Scientist: The target is a ferredoxin from Paraburkholderia, possibly one domain of it: MNDIAITPVSYVILTSKPGQYRTEAAGKLTPAEAWDYVYCGRHLATFVIATLYGEARIRVVDESGDAAVNDMPVRFLEKFPDRDAAFKALQILVGTRNSDAQLLQRVGARAA

The starting binder is a nanobody: EVQLVESGGGVVQPGGSLRLSCAASGFTFDEHSMSWVRQAPGKGPEWVSAISSDSSYTYYADSVKGRFTISRDNSKNTLYLQMNSLRPEDTALYYCAKDFSLWSIYNRGISSQGTLVTVSS

Predicted structure:
Amino acid sequence: MNDIAITPVSYVILTSKPGQYRTEAAGKLTPAEAWDYVYCGRHLATFVIATLYGEARIRVVDESGDAAVNDMPVRFLEKFPDRDAAFKALQILVGTRNSDAQLLQRVGARAA
Amino acid sequence: EVQLVESGGGVVQPGGSLRLSCAASGFTFDEHSMSWVRQAPGKGPEWVSAISSDSSYTYYADSVKGRFTISRDNSKNTLYLQMNSLRPEDTALYYCAKDFSLWSIYNRGISSQGTLVTVSS
Repeated sequence: MNDIAITPVSYVILTSKPGQYRTEAAGKLTPAEAWDYVYCGRHLATFVIATLYGEARIRVVDESGDAAVNDMPVRFLEKFPDRDAAFKALQILVGTRNSDAQLLQRVGARAA
Repeated sequence: EVQLVESGGGVVQPGGSLRLSCAASGFTFDEHSMSWVRQAPGKGPEWVSAISSDSSYTYYADSVKGRFTISRDNSKNTLYLQMNSLRPEDTALYYCAKDFSLWSIYNRGISSQGTLVTVSS
């Protein structure tokens, strides 16, 4: 019997938007890539593609006022089967066919 | 393209109840978690509740536990939030999101209305 099911590292996308909120990973999430979304020269968001290999939580920290925190299990995050699926979803989201929109990879994978 | 349309908001006295609805289209609704997010004036977003694709798991923020109930009807592609024992601090613009992912909220610009809940005497 061949066991061809390779499980279960999933990929997720964590989002931070400067001046509005940042997302912090905890537990079994390992940031792999960070991408700045720049539109017409303005940095609008940072997306972190992270591997998920177990139970984890994310913390969304408000940066616009009261520093409120949402703490949520990763069960509810959209999951991607591999890195390329996650990146493709990100490209579709930001519409990189528009010449004014850029995804710029951060050197050194400095995740938020 | 994902489209989400919220309804059911209004003005209510403290202690009252409201039921919010979110009509969804443009994706396979029964394969995704759904969430409710609120944003009060002058504050950042707060994720108040989430529900798994088959309703087997739910999440509630501590601020709403015991008062709010999330549900979904996959045959109608509709998400609900039953809000009981409403308080003035529940006053906010409420909107739904596909999954609990902030990049999904970022993509929300095509369904930007939300539904306003005002709790005041």

How does it sit?

Colleague: Numbered sequentially along each chain, without an antibody scheme, binder S33, A50, Y57, Y59 and F100 gather around target F76. Binder W47 and L102 rest on target V60, binder W103 meets target F47 and L93, and binder K98 forms a salt bridge with target E78. All structures and outcomes here are computed predictions, not measurements.

Scientist: Binder S101 grazes target I13, and binder Y106 lies against target K17. What does S101N+Y106D do to affinity?

Colleague: It raises predicted affinity, making this variant the running best. N101 settles against target L77, D106 only brushes target L93, and binder P45 gains contact with target Y21. The added packing may help, but neither change can take the credit alone.

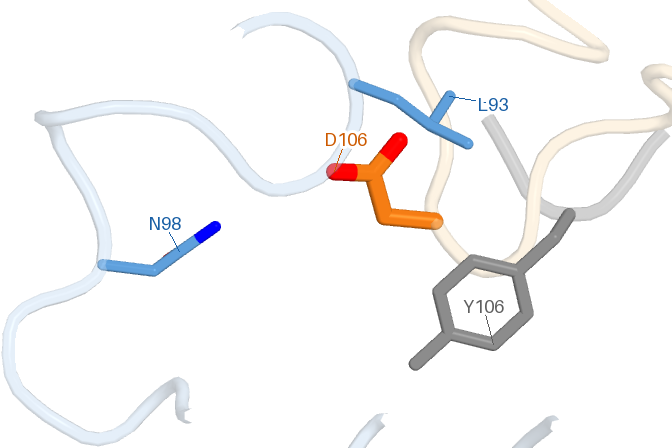
Y106D near target L93 and N98, the old binder laid onto the new pose, with the old side chain gray, the new orange and target residues blue. In every panel, a dashed line is a polar contact in that particular model; the text goes by what most predictions agree on, which may be fewer bonds.

Scientist: Binder N101 now touches target L77. Would N101F make binding worse or better?

Colleague: Neither, by prediction, so N101 stays. The phenylalanine finds no lasting partner, which suggests that the L77 contact is dispensable at this position.

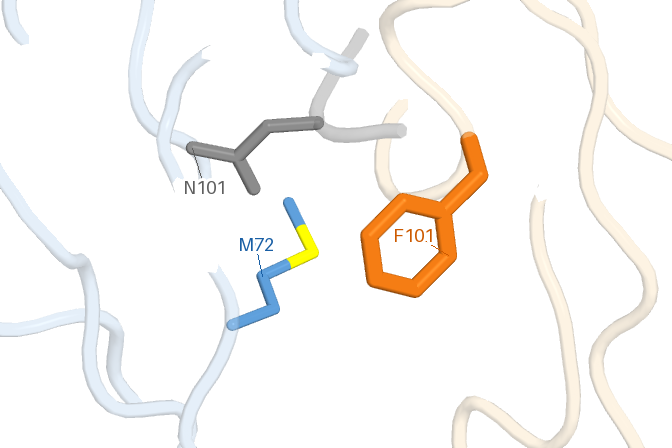
N101F near target M72, with the old binder laid onto the new pose.

Scientist: Binder Y59 hydrogen-bonds to target N70 and contacts M72 and F76, while binder D99 sits against the like-charged target E78. Any benefit from Y59L+D99P?

Colleague: None; it is a large predicted liability. The variant cannot be placed reliably, so its contacts are unknown. Leucine lacks the ring and hydroxyl, and proline restricts the backbone; either could be responsible.

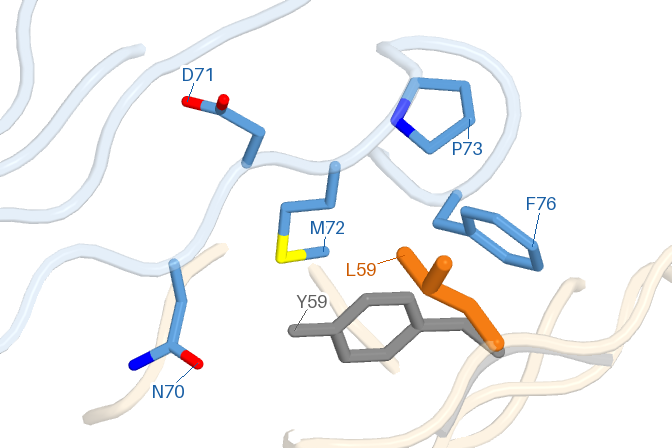
Y59L with target N70, D71, M72, P73 and F76.

Scientist: Next to D99 and its E78 contact, binder F100 touches target I58, M72 and F76, with a backbone hydrogen bond to F76. Is binding diminished in D99L+F100G?

Colleague: Yes, greatly, in the prediction. Again no dependable pose emerges. Glycine may loosen the loop, or the aspartate may matter despite the nearby negative charge.

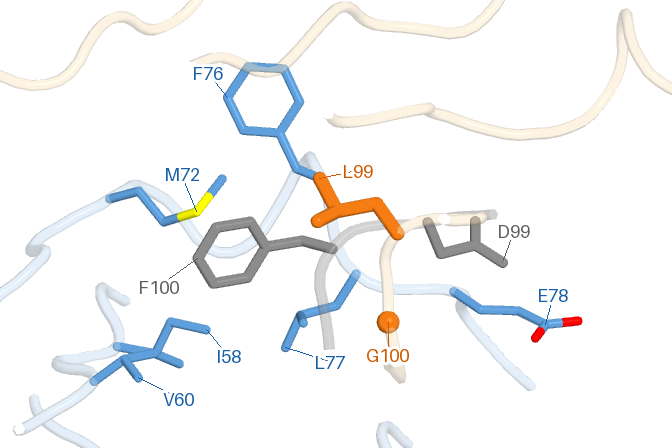
F100G and D99L, laid onto the earlier pose, with target I58, V60, M72, F76, L77 and E78.

Scientist: Binder S52 skims target F76, and binder D99 still faces target E78. What does S52M+D99Q do to affinity?

Colleague: It lowers predicted affinity. M52 reaches target R75 and F76, and Q99 keeps the E78 contact without the repulsion. The pose shifts, bringing binder W47 onto target M72 and binder Y59 to target D71 and P73. These apparent gains don't explain the loss.

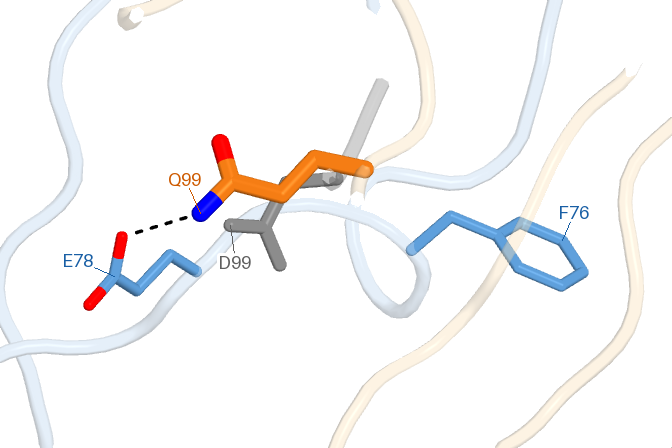
D99Q with target F76 and E78.

Scientist: Binder T58 has only a glancing contact with target F76. Would T58I bind worse or better?

Colleague: About the same is expected, and T58 stays. Isoleucine is just as marginal to F76, so this side chain probably contributes little.

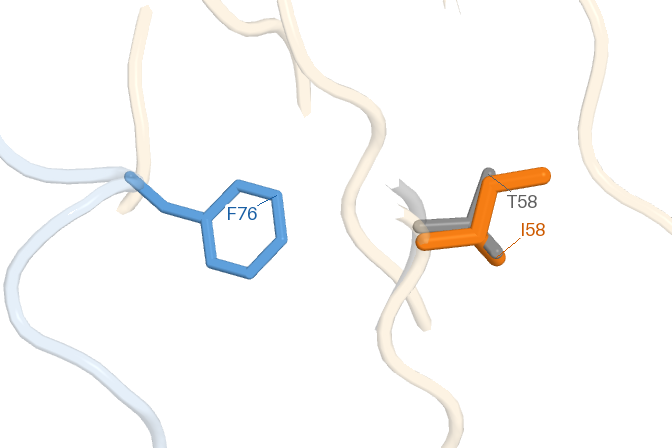
T58I beside target F76.

Scientist: Binder S33 lies directly against target F76. Any binding benefit from S33L?

Colleague: No, a severe predicted penalty, with no trustworthy placement on the target. The likely reason is that leucine needs more room than exists beside F76.

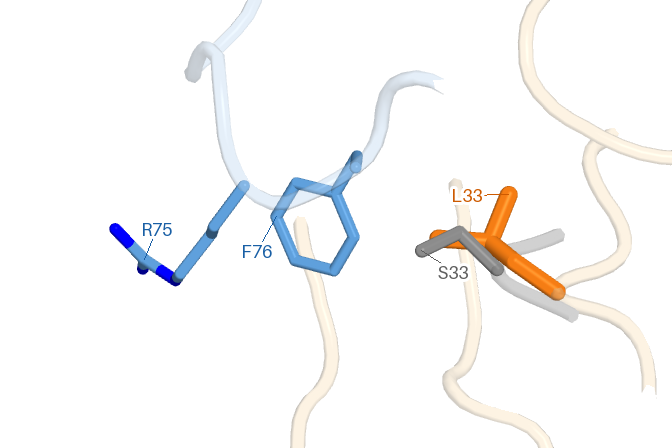
S33L with target R75 and F76.

Scientist: Binder F100 covers target I58, M72 and F76. Is binding diminished with F100A alone?

Colleague: No, predicted binding is enhanced, and this becomes the running best. A100 still touches target M72 and F76. Binder W47 gains target I58 and M72, and binder Y59 hydrogen-bonds to the backbone of target D71, though binder G44 loses its hydrogen bond to target S64. Removing the ring may let its neighbours seat more closely.

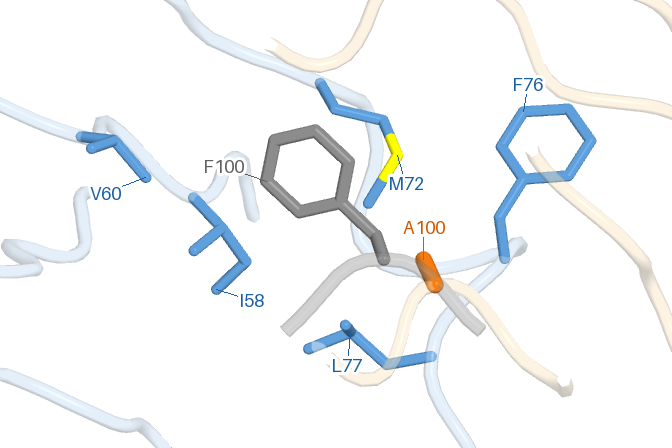
F100A with target I58, V60, M72, F76 and L77.

Scientist: Binder L102 leans on target Y21. What does L102K do to affinity?

Colleague: It sharply lowers computed affinity. Lysine still reaches Y21, and binder G44 regains its bond to target S64, so lost contacts aren't the explanation. The cost may come from partly burying a charge where leucine is comfortable.

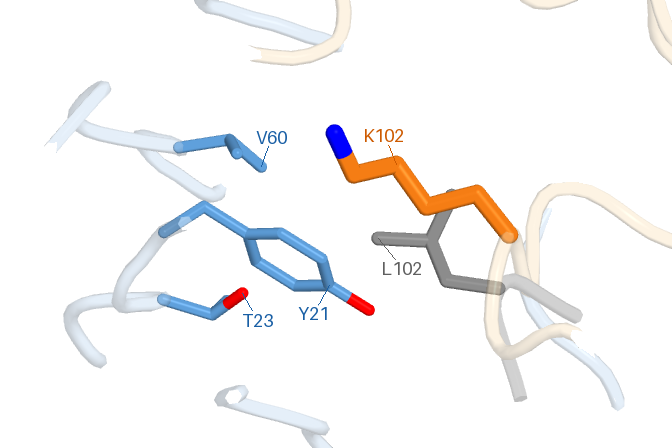
L102K with target Y21, T23 and V60.

Scientist: Binder Y57 contacts target R75 and F76, binder N101 now has no stable partner, and binder R108 touches target Y39. Would Y57L+N101P+R108K be worse or better?

Colleague: Far worse, as modelled. L57 keeps only R75, P101 meets target M72 and L77, and K108 disengages. Binder W47 loses target I58 and V60, and binder W103 loses target T15. Proline may reshape the loop and disturb that packing, but its effect isn't isolated.

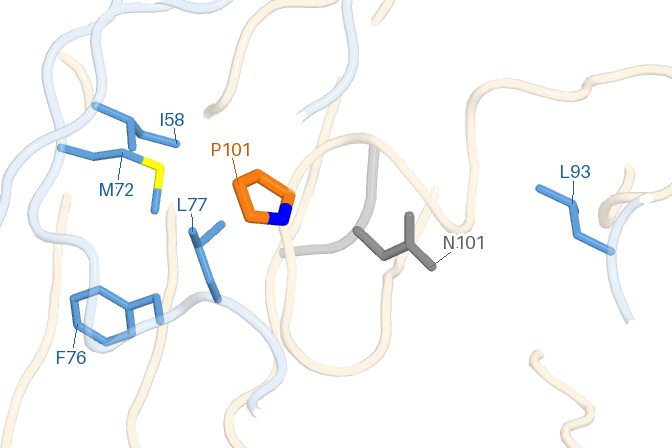
N101P with target I58, M72, F76, L77 and L93.

Scientist: Binder I51 just brushes target F76, with binder Y57 still on target R75 and F76, and binder R108 on target Y39. Any benefit from I51L+Y57D+R108Y?

Colleague: Yes, a predicted benefit, and all three enter the running best. L51 remains peripheral. D57 keeps the old contacts and adds a salt bridge to R75, while Y108 lies against target Y37 and A45. Charge pairing and aromatic packing plausibly outweigh the packing lost between binder Y59 and target D71, and binder W103 and target T15, though the contributions can't be separated.

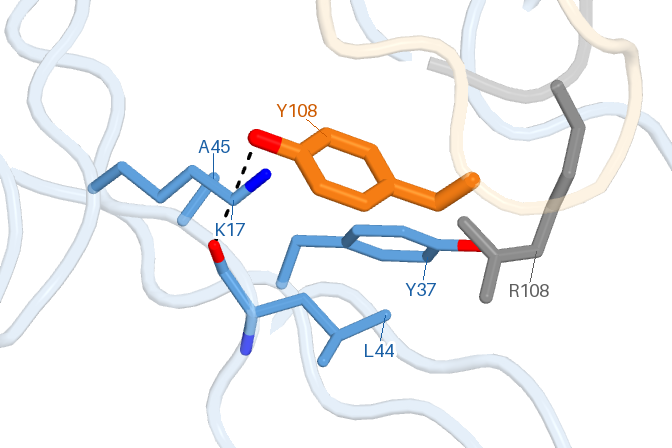
R108Y near target K17, Y37, L44 and A45, with the old binder laid onto the new pose.

Scientist: Binder L102 still rests on target Y21. Is binding diminished by L102K in this background?

Colleague: Yes, predicted binding falls steeply again. Lysine now holds no consistent contact, and binder P45 loses target V60, although binder W47 gains target N70. Both backgrounds suggest a preference for a nonpolar side chain here.

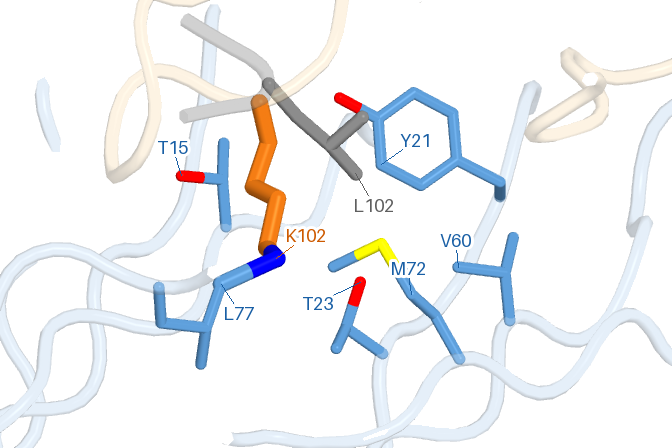
L102K with target T15, Y21, T23, V60, M72 and L77.

Scientist: Binder S104 has no regular contact with the target. What does S104Y do to affinity?

Colleague: Nothing meaningful; predicted affinity holds steady, and S104 stays. Tyrosine reaches target L93, while its neighbours trade partners: binder W103, for example, gains target Y37 and V94 but loses I13. The gains and losses may cancel.

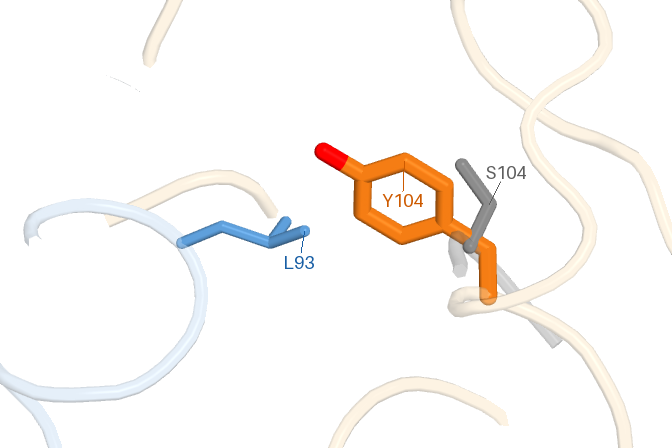
S104Y beside target L93.

Scientist: Binder D57 pairs with target R75, binder N101 now hydrogen-bonds to target E78, and binder Y108 touches target Y37 and A45. Would D57G+N101R+Y108D make binding worse or better?

Colleague: Worse, by prediction. R101 forms a salt bridge with E78, but G57 gives up R75 and only grazes target F76, and D108 has no lasting partner. Those losses probably outweigh the new pairing and the contacts gained elsewhere.

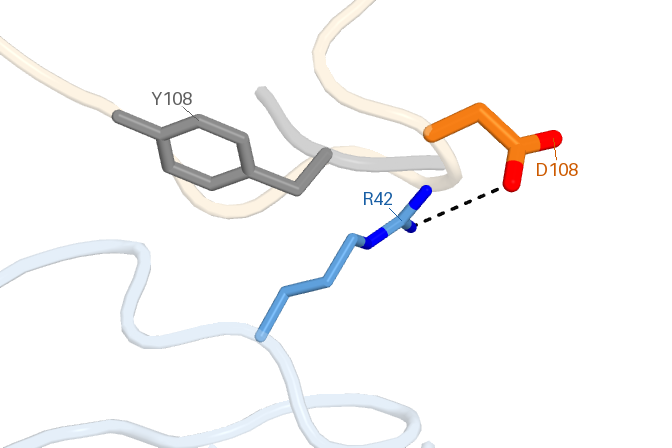
Y108D near target R42, with the old binder laid onto the new pose.

Scientist: Binder W103 nestles against target I13, F47 and L93. Any benefit from W103F?

Colleague: No predicted benefit or harm, so W103 stays. Phenylalanine touches the same residues, suggesting that a smaller aromatic ring is enough for this hydrophobic patch.

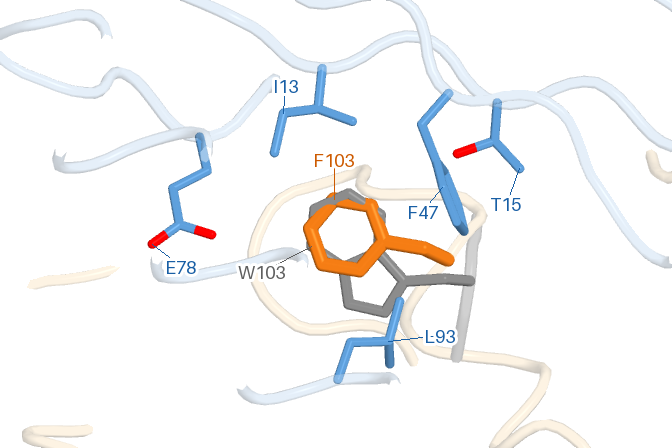
W103F with target I13, T15, F47, E78 and L93.

Scientist: Binder D57 engages target R75 and F76, and binder L102 meets target Y21. Is binding diminished in D57W+L102E?

Colleague: Yes, the predicted drop is large. W57 touches both residues but cannot make the salt bridge, and E102 leaves Y21. Binder P45, E46 and W47 also lose contacts. This fits position 102 disfavoring either charge, although the tryptophan may share the blame.

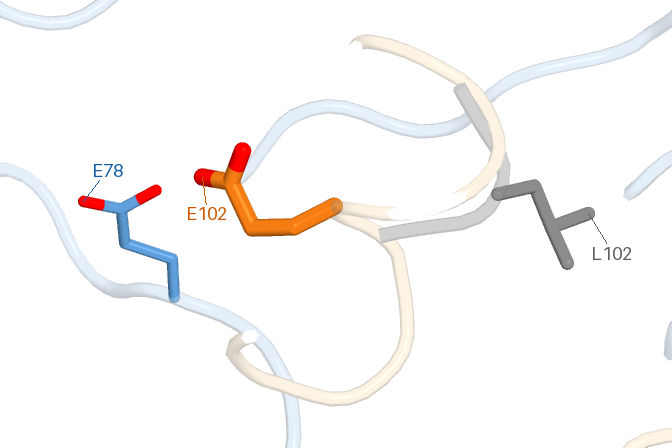
L102E and target E78, with the old binder laid onto the new pose.

Scientist: Binder H32 scarcely reaches target E78, and binder A50 sits against target F76. What does H32F+A50L do to affinity?

Colleague: It greatly lowers modelled affinity. F32 remains marginal, while L50 touches target M72 as well as F76. The contacts don't account for the drop; crowding beside F76 is possible, as is a disturbed loop around position 32.

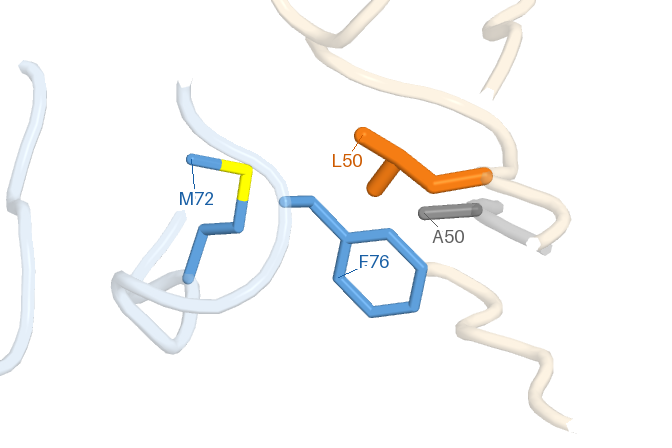
A50L with target M72 and F76.

Scientist: Binder S52 skims target F76, and binder D57 pairs with target R75. Binder Y59 bonds to the target D71 backbone and covers M72, P73 and F76. Would S52I+D57W+Y59V be worse or better?

Colleague: Much worse, in the prediction. I52 meets F76 and W57 lies on R75 and F76, but the salt bridge is gone. V59 loses D71 and P73, and binder A100 loses target M72. Added hydrophobic bulk seemingly cannot replace those specific interactions.

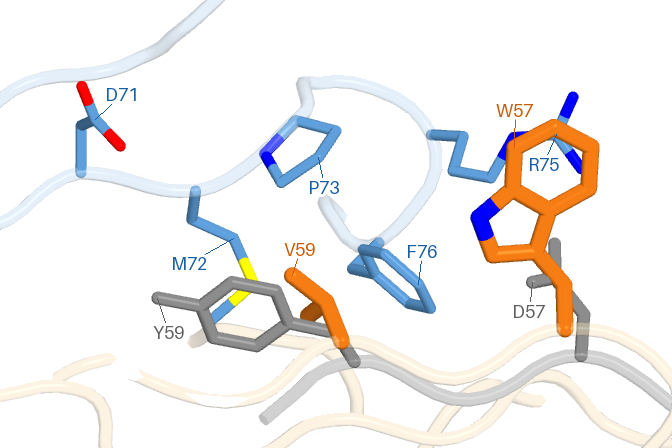
Y59V and D57W with target D71, M72, P73, R75 and F76.

Scientist: Binder Y108 rests on target Y37 and A45. Is binding diminished in Y108W?

Colleague: No, predicted binding is about the same, and Y108 stays. Tryptophan keeps those contacts and extends to target F47 and L93. Tyrosine may already supply most of the useful packing.

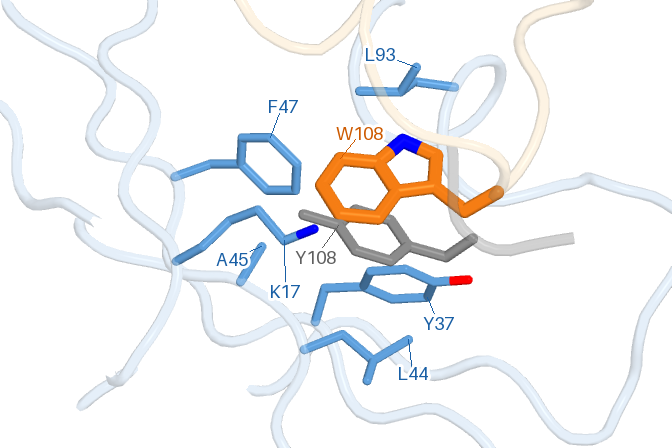
Y108W with target K17, Y37, L44, A45, F47 and L93.

Scientist: Which design is best overall?

Colleague: The one carrying I51L+Y57D+F100A+S101N+Y106D+R108Y. It is predicted to bind far better than the start, with a confidently modelled interface: EVQLVESGGGVVQPGGSLRLSCAASGFTFDEHSMSWVRQAPGKGPEWVSALSSDSSDTYYADSVKGRFTISRDNSKNTLYLQMNSLRPEDTALYYCAKDANLWSIDNYGISSQGTLVTVSS

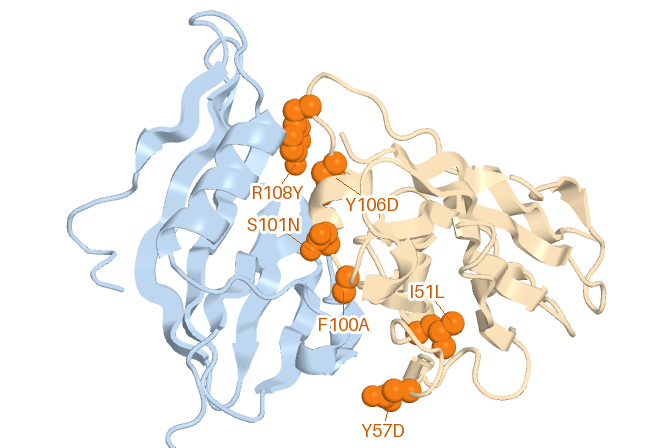
The final complex, target pale blue and binder pale orange, with side chains that differ from the start as orange spheres.

Scientist: So what does this target want from a binder?

Colleague: The predictions favor a close fit around target M72 and F76: small side chains at binder positions 33 and 100, and probably 50, alongside the aromatic binder W47 and Y59. They also favor leucine at binder 102 against target Y21, an aromatic at binder 103 against target I13, F47 and L93, and probably another at binder 108 against target Y37 and A45.

Complementary charges surround that packing in the final model, where binder D57, K98 and D106 pair with target R75, E78 and K17, respectively. Binder Y59 and N101 add hydrogen bonds.

The predictions argue against charge at binder 102, bulk at 33 and perhaps 50, and giving up the D57 salt bridge or Y59, although the evidence on 50, 57 and 59 comes from combined changes. Binder D99 also deserves caution: it looks mismatched beside target E78, yet every variant replacing it, always alongside another change, is predicted to bind worse.